How does a protein take hold of a surface where small hydrophobic groups lie scattered among charges? That was the problem posed by this site, made of helix, loop and strand, on a HicB-like antitoxin domain-containing protein from Chloroflexota. Every structure and binding outcome here was computed, and none was measured.

The target sequence: MNMFTFTGILIREDQGYSSLCPELDIASVGKTPQEAKAMLLEAAALHLEGAIEDGLPYLRPVPVEADPRITEPDKVTEVFRFKVDVAVHAYA

The starting binder, a nanobody numbered sequentially and not by an antibody scheme: QVQLVESGGGSVQAGGSLRLSCAASGSISSIEVAGWYRQAPGKQRELVAAIIDDDLTYYADFVKGRFTISRDNAKNTVYLQMNSLKPEDTAVYYCKAMFRKSASGYTVETYWGQGTQVTVSS

Backbone model:
């Protein structure tokens, strides 16, 4: 089991929330903060699993000048850390 | 209530240096993001430099190489070291900071300072 730790940014929208993982450039949405966070974790896990399985780079950082913490700071309501487990498989 | 107070502005001759400080007062846990902006008369406020966490930095093209943003987490203070100043750098400089409200929570809020004047003479 490999543990990865990433940043989650929660952004208030007119009709709910969006969420962003800036290290992976992965985004999700939800009607509630908890839904937006849960959907972000799922999307990040799928991205990591697919990239690692295919031997591709998984980091795709959003440039600092495009990060919502810089561009739309008044809409950012939470900044959190989350962890993703990725199973490593061996094949014969 | 959190206030950001800029200091270190003033008048200086071209080629000179100034160090701006932005100190946070009030009940805060830590700085998540900080930035310096400037506004010259008749112009829009523009981003000068930003820092995320301790080391992800951005500098606008017009100031790259002359200015350095830094932070002191123990003092909740953000700095802008400005070297080789030019008359074109004359403006009111504002700090902006996004803070965590508590050590155990995720909630953040963003605050702006009132600004400090920097004047660079030929």
């Amino acid at each position: 089991m490999n543990m990865f730790t990433f940043t989650g940014i929660l952004i208030r929208e007119d009709q709910g929330y969006s969420s962003l993982c800036p290290e992976l450039d992965i985004a999700s949405v939800g009607k509630t903060p908890q839904e937006a966070k849960a959907m972000l974790l799922e999307a990040a896990a799928l991205h990591l699993e697919g990239a690692i399985e295919d031997g591709l780079p998984y980091l795709r950082p959003v440039p600092v000048e495009a990060d919502p913490r810089i561009t739309e700071p008044d809409k950012v309501t939470e900044v959190f850390r989350f962890k993703v487990d990725v199973a490593v498989h061996a094949y014969a | 209530q959190v206030q950001l107070v800029e200091s270190g502005g003033g008048s200086v001759q071209a080629g000179g240096s100034l160090r701006l400080s932005c100190a946070a007062s009030g009940s805060i846990s830590s700085i998540e993001v900080a930035g310096w902006y400037r506004q010259a008369p008749g112009k829009q406020r523009e981003l000068v430099a930003a820092i995320i966490d301790d080391d992800l930095t951005y500098y606008a093209d017009f100031v790259k190489g002359r200015f350095t943003i830094s932070r002191d987490n123990a003092k909740n203070t953000v700095y802008l070291q400005m070297n080789s100043l030019k008359p074109e750098d004359t403006a009111v400089y504002y700090c902006k900071a996004m803070f965590r409200k508590s050590a155990s929570g995720y909630t953040v809020e963003t605050y702006w300072g009132q600004g400090t004047q920097v004047t660079v003479s030929s």

In the starting model, the binder's V33, A50 and I52 gathered around target I70, and binder E32 formed a salt bridge with target R69. CDR3 lay along the target's strand, with binder Y106 and V108 hydrogen-bonded to it backbone to backbone. Each step mutated the working design, meaning the best one so far.

## Step 1: position 110

The model's output for T110->S was improved binding. This CDR3 residue lost a methyl group but still rested on target P73, and binder K96 gained a salt bridge with target D74. Perhaps the smaller side chain helped those charges meet. The mutation joined the working design.

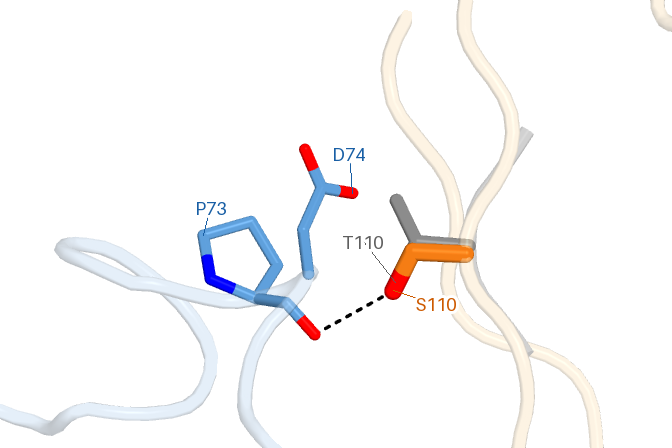
T110->S beside target P73 and D74, with the old side chain gray, the new one orange and target residues blue. Here and below, any dashes link polar atoms that lie close in one sampled model; the text goes by what most predictions agree on, which may be fewer bonds.

## Step 2: position 100

In predicted binding, R100->G was a large setback. The CDR3 arginine had hydrogen-bonded to the backbone of target V79, while glycine made no lasting contact and may have loosened the loop. Binder E32 gained a salt bridge with target R81, but binder Y37 lost a hydrogen bond to target I70, and binder S110 came off target P73.

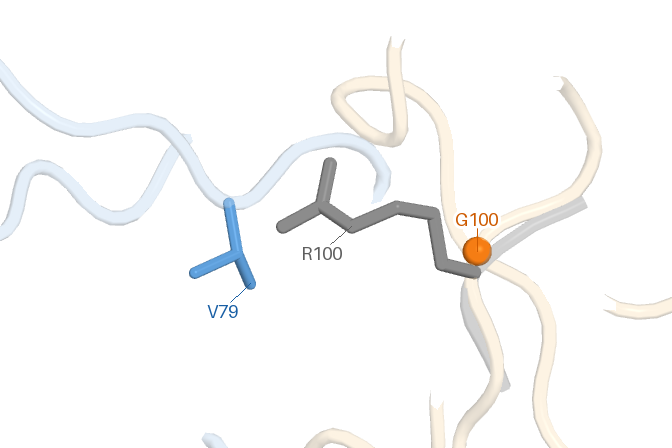
R100->G beside target V79.

## Step 3: positions 56 and 110

If L56->F/S110->R were made, binding would probably be severely compromised. Binder L56, in CDR2, had only grazed target V64, while binder S110 sat against target P73. With both enlarged, the model could not place the binder reliably, and this step alone could not divide the blame.

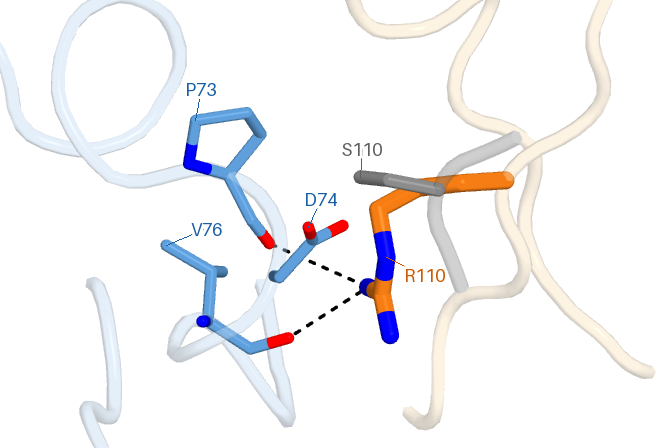
S110->R near target P73, D74 and V76.

## Step 4: positions 33 and 52

For V33->R/I52->K, the model reported greatly impaired binding. V33 in CDR1 had packed against target R69 and I70, and I52 in CDR2 against target V64, D67 and R69. No dependable complex emerged. Two long, positive side chains plausibly suited neither the hydrophobic patch nor the target's arginine.

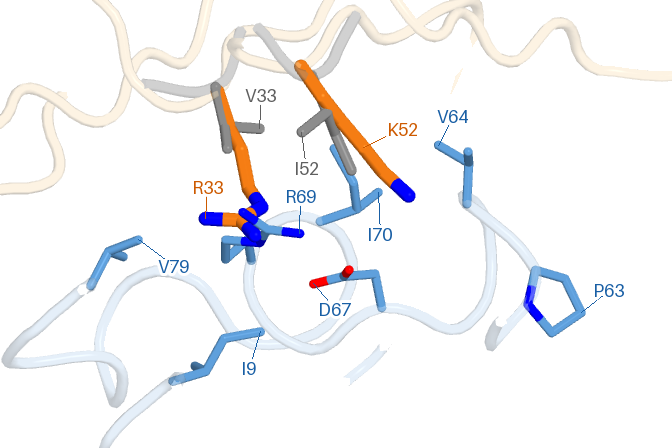
V33->R/I52->K laid onto the earlier pose, near target V64, D67, R69 and I70.

## Step 5: position 108

In modelled binding, V108->A fell far behind the working design. This CDR3 valine had touched target V76, T77, E78 and V79 while pairing with the backbone of T77. Alanine left the binder's placement uncertain, perhaps because it offers less packing surface and favors strands less.

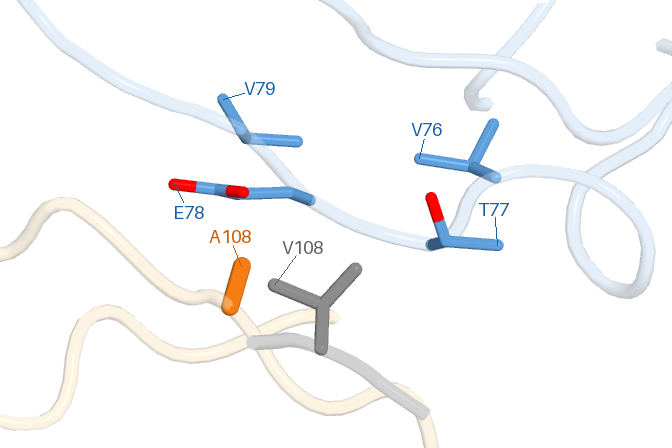
V108->A against target V76 through V79.

## Step 6: positions 106 and 108

Making Y106->R/V108->T would be expected to weaken binding sharply. Binder Y106 had lain against target E78 and F80, so both mutations fell along the strand pairing. Threonine kept valine's branched shape but traded a methyl for a hydroxyl. No convincing arrangement was found, and either mutation could have been responsible.

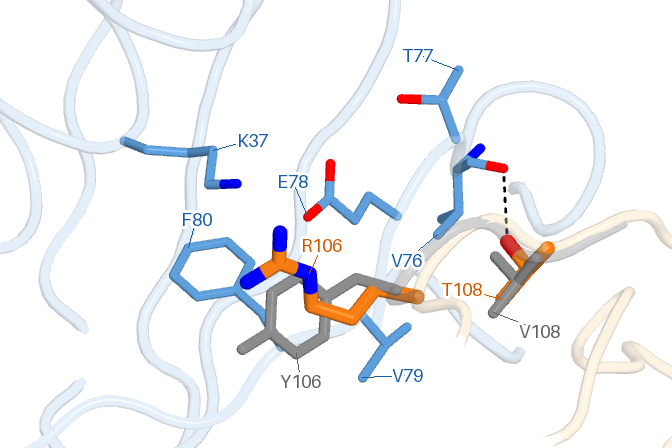
Y106->R/V108->T with target K37 and V76 through F80.

## Step 7: position 56

The prediction for L56->F alone was impaired binding. Like leucine, phenylalanine merely brushed target V64, so the contacts did not explain the loss. It was milder than in step 3, suggesting that the arginine at binder position 110 had added to the damage there.

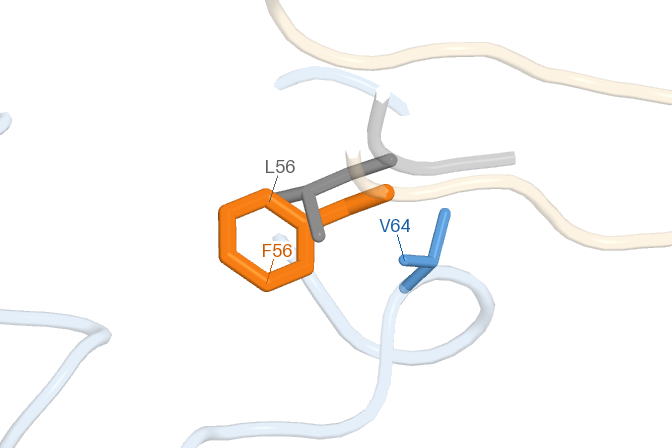
L56->F beside target V64.

## Step 8: position 106

In predicted binding, Y106->S was an improvement over the working design. Serine kept the backbone pairing with target V79 and the contact with target F80, and it hydrogen-bonded to target E78, where tyrosine had only packed. A short polar side chain may have suited that acidic neighbor better. The mutation was carried forward alongside T110->S.

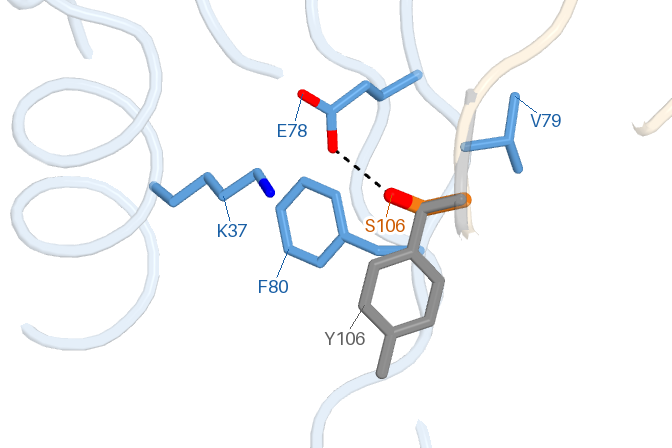
Y106->S with target K37, E78, V79 and F80.

## Step 9: positions 50 and 110

With A50->M/S110->T, binding would probably suffer badly. A50 in CDR2 had packed against target I70, and the second mutation undid step 1 beside target P73. The model settled on no clear complex. Methionine may have crowded the site, though it was never tried alone.

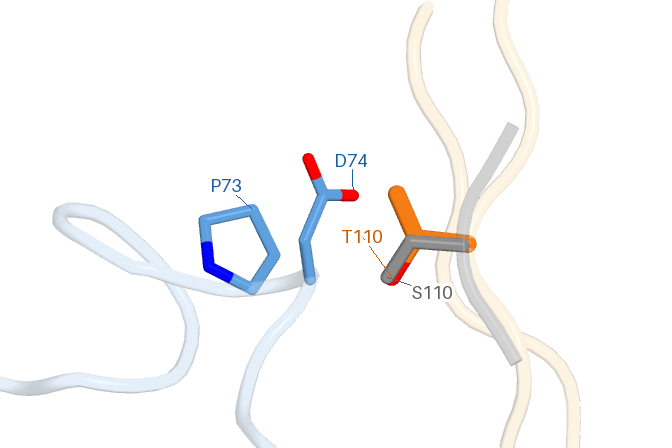
S110->T beside target P73 and D74.

## Step 10: position 56

The model's output for L56->N was essentially unaltered binding. The polar amide skimmed target V64 just as leucine had, so there was apparently little hydrophobic contact to lose. The working design kept its leucine.

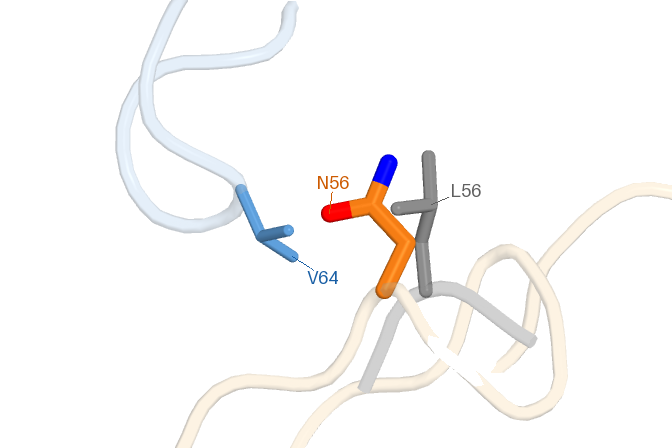
L56->N beside target V64.

## Step 11: position 50

In computed binding, A50->I was a move backward. Isoleucine still met target I70, but binder V33 lost its contact there, and binder I52 lost target V64 and D67. The extra bulk seemed to prop its neighbors away from the surface.

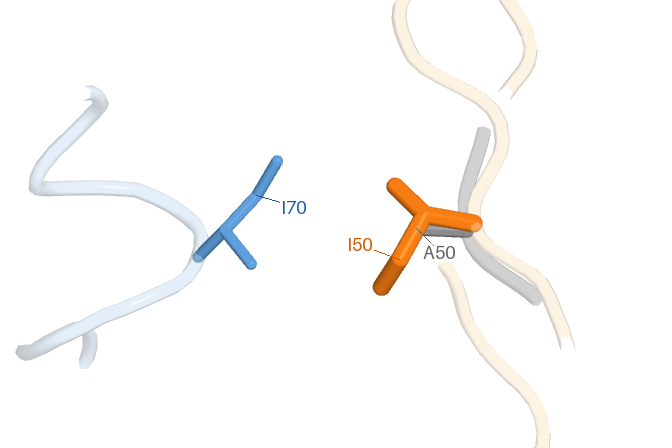
A50->I against target I70.

## Step 12: position 52

If I52->S were made, binding would probably be much weaker. The binder's isoleucine had spanned target V64, D67 and R69, and with serine no trustworthy pose appeared. Even charged residues offer carbon atoms to pack against, and serine was likely too short and polar to cover them.

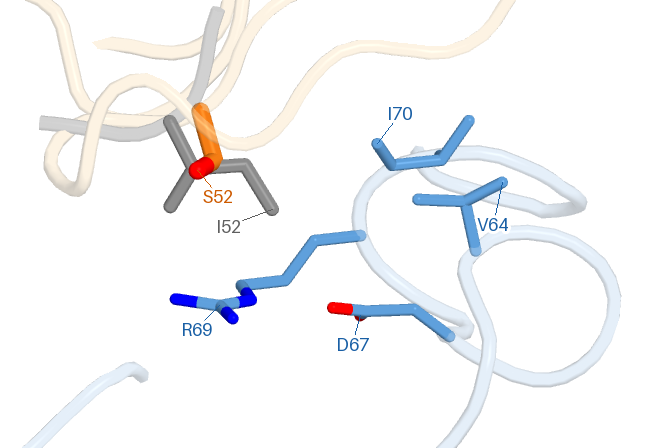
I52->S among target V64, D67, R69 and I70.

## Step 13: position 108

For V108->K, the model returned heavily impaired binding. It could not position the lysine variant with any certainty. A flexible, charged chain was presumably a poor substitute for a compact hydrophobic one next to target V76 and V79.

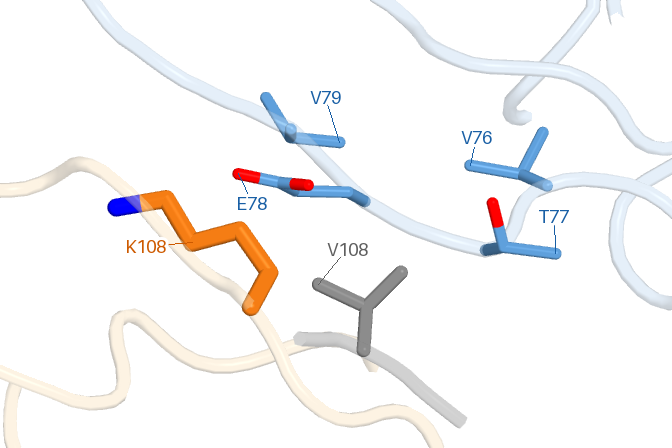
V108->K against target V76 through V79.

## Step 14: position 108

In predicted binding, V108->Q was a major loss. The valine's fit along the target strand again gave way to an unresolved complex. Because glutamine is neutral, charge alone could not account for the sensitivity of this position, which pointed toward shape and hydrophobicity.

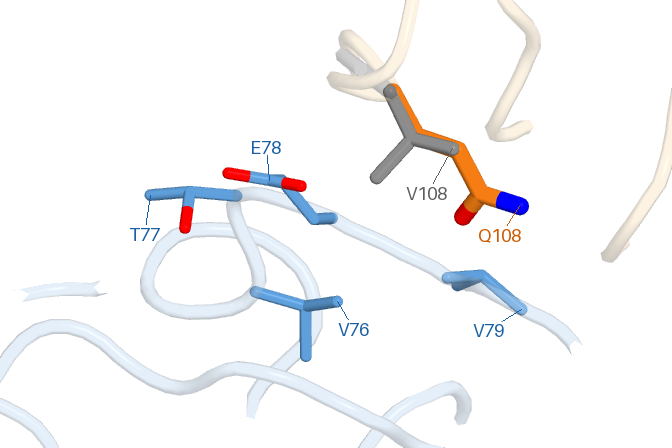
V108->Q laid onto the earlier pose, beside target V76 through V79.

## Step 15: positions 58 and 108

Introducing Y58->H/V108->F would be expected to damage binding severely. Y58 in CDR2 had rested on target V64 and E65, and the double mutant had no reliable placement. Phenylalanine is hydrophobic but may have been too large for the valine's place on the strand, although the histidine could also have been at fault.

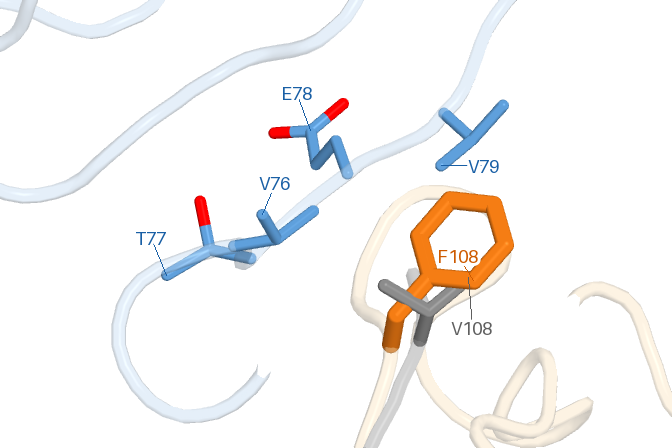
V108->F laid onto the earlier pose, beside target V76 through V79.

## Step 16: position 52

The prediction for I52->W was impaired binding. Tryptophan kept target V64 and reached target I70, but gave up target D67 and R69, while binder V33 and A50 both lost their hold on I70. The ring cost less than serine had, yet it appeared to displace its neighbors.

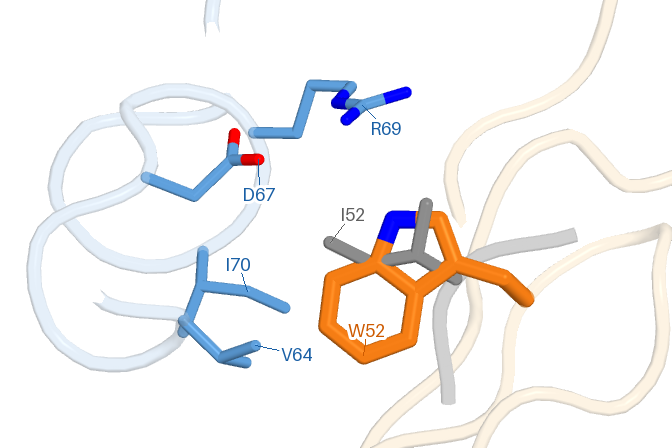
I52->W among target V64, D67, R69 and I70.

## Step 17: positions 33 and 56

In modelled binding, V33->A/L56->N was a gain over the working design. Alanine made only faint contact with target R69 and I70, but binder N56 now packed against target V64, and binder E32 against target R69. L56->N alone had been neutral in this same background, so the alanine apparently mattered, by itself or with the asparagine, perhaps by letting its neighbors settle closer. Both mutations were kept.

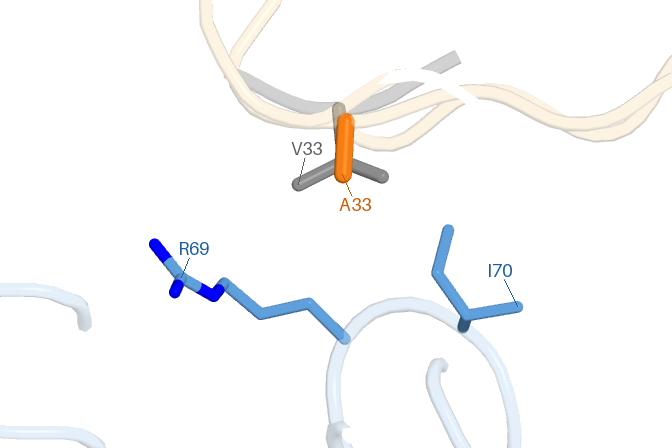
V33->A beside target R69 and I70.

## Step 18: position 98

If M98->L were made, binding would probably be left about the same. Leucine covered target R69, P73 and V76 as the CDR3 methionine had, suggesting that either hydrophobic chain could serve. Binder A33 gained packing with target R69, and binder S110 a hydrogen bond to target D74, without evident benefit. Methionine stayed.

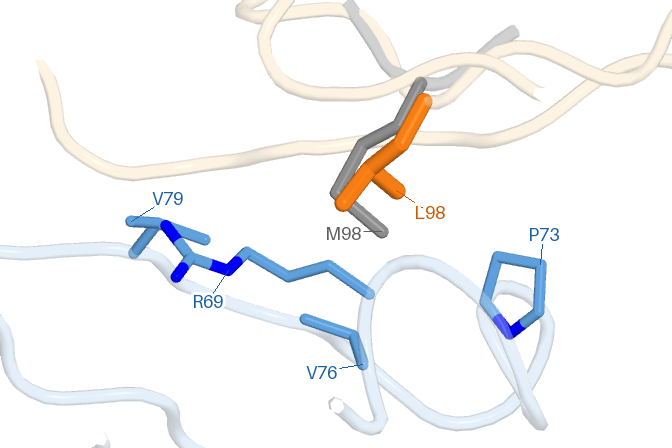
M98->L among target R69, P73, V76 and V79.

## Step 19: position 100

For R100->F, the model gave roughly unchanged binding. The binder's arginine had hydrogen-bonded to the backbone of target V79 but sat near the like charge of target R81. Phenylalanine packed against V79 instead, so new contact and relief from repulsion may have offset the lost bond. The mutation was not adopted.

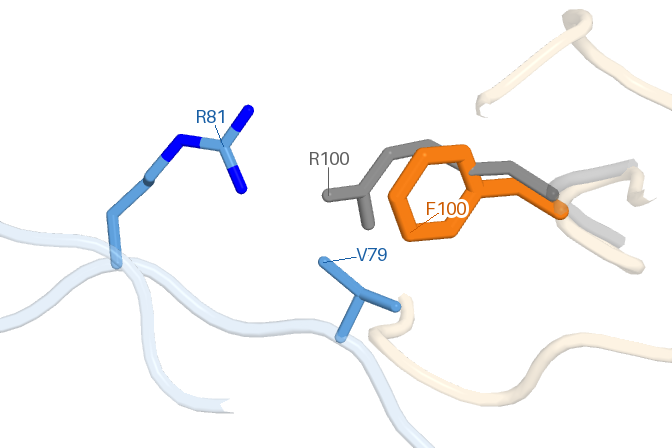
R100->F beside target V79 and R81.

## What the target asked for

The best design carried V33->A/L56->N/Y106->S/T110->S. Its interface was modelled with confidence, and it was predicted to bind far better than the starting nanobody.

Its sequence: QVQLVESGGGSVQAGGSLRLSCAASGSISSIEAAGWYRQAPGKQRELVAAIIDDDNTYYADFVKGRFTISRDNAKNTVYLQMNSLKPEDTAVYYCKAMFRKSASGSTVESYWGQGTQVTVSS

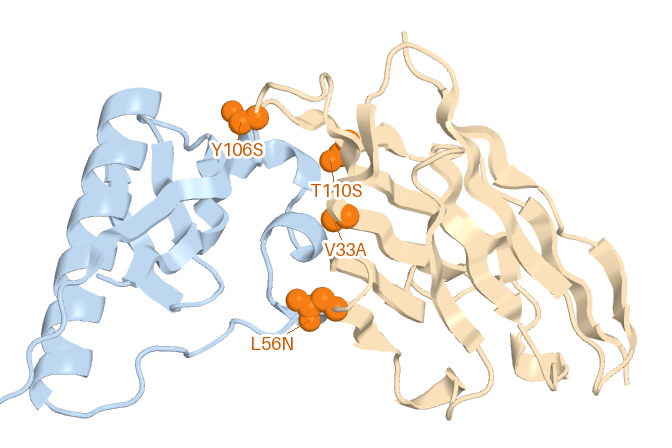
The final complex, with the target pale blue, the binder pale orange and side chains that differ from the start as orange spheres.

Along the target's strand, the predictions favored backbone pairing through binder positions 106 and 108. Valine, compact, branched and hydrophobic, was preferred at 108, and every variant that replaced it fared far worse. At 106, a small hydrogen-bonding serine beat tyrosine. Binder position 100 seemed to need a side chain that could reach target V79, as arginine and phenylalanine did and glycine did not.

Around target V64, R69 and I70, the predictions favored closely fitted packing, with isoleucine at binder position 52, alanine at 50, and alanine at 33 together with asparagine at 56. Binder E32 supplied a salt bridge and binder Y58 an aromatic contact, though neither was tested alone. Near target P73, they favored a medium hydrophobic residue at binder position 98 and a small serine at 110, with binder K96 pairing with target D74.

On the binder, the predictions argued against extra bulk at 50, 52 or 110, phenylalanine at 56, a small polar residue at 52, positive charges at 33 and 52 together, and, most consistently, giving up the valine at 108.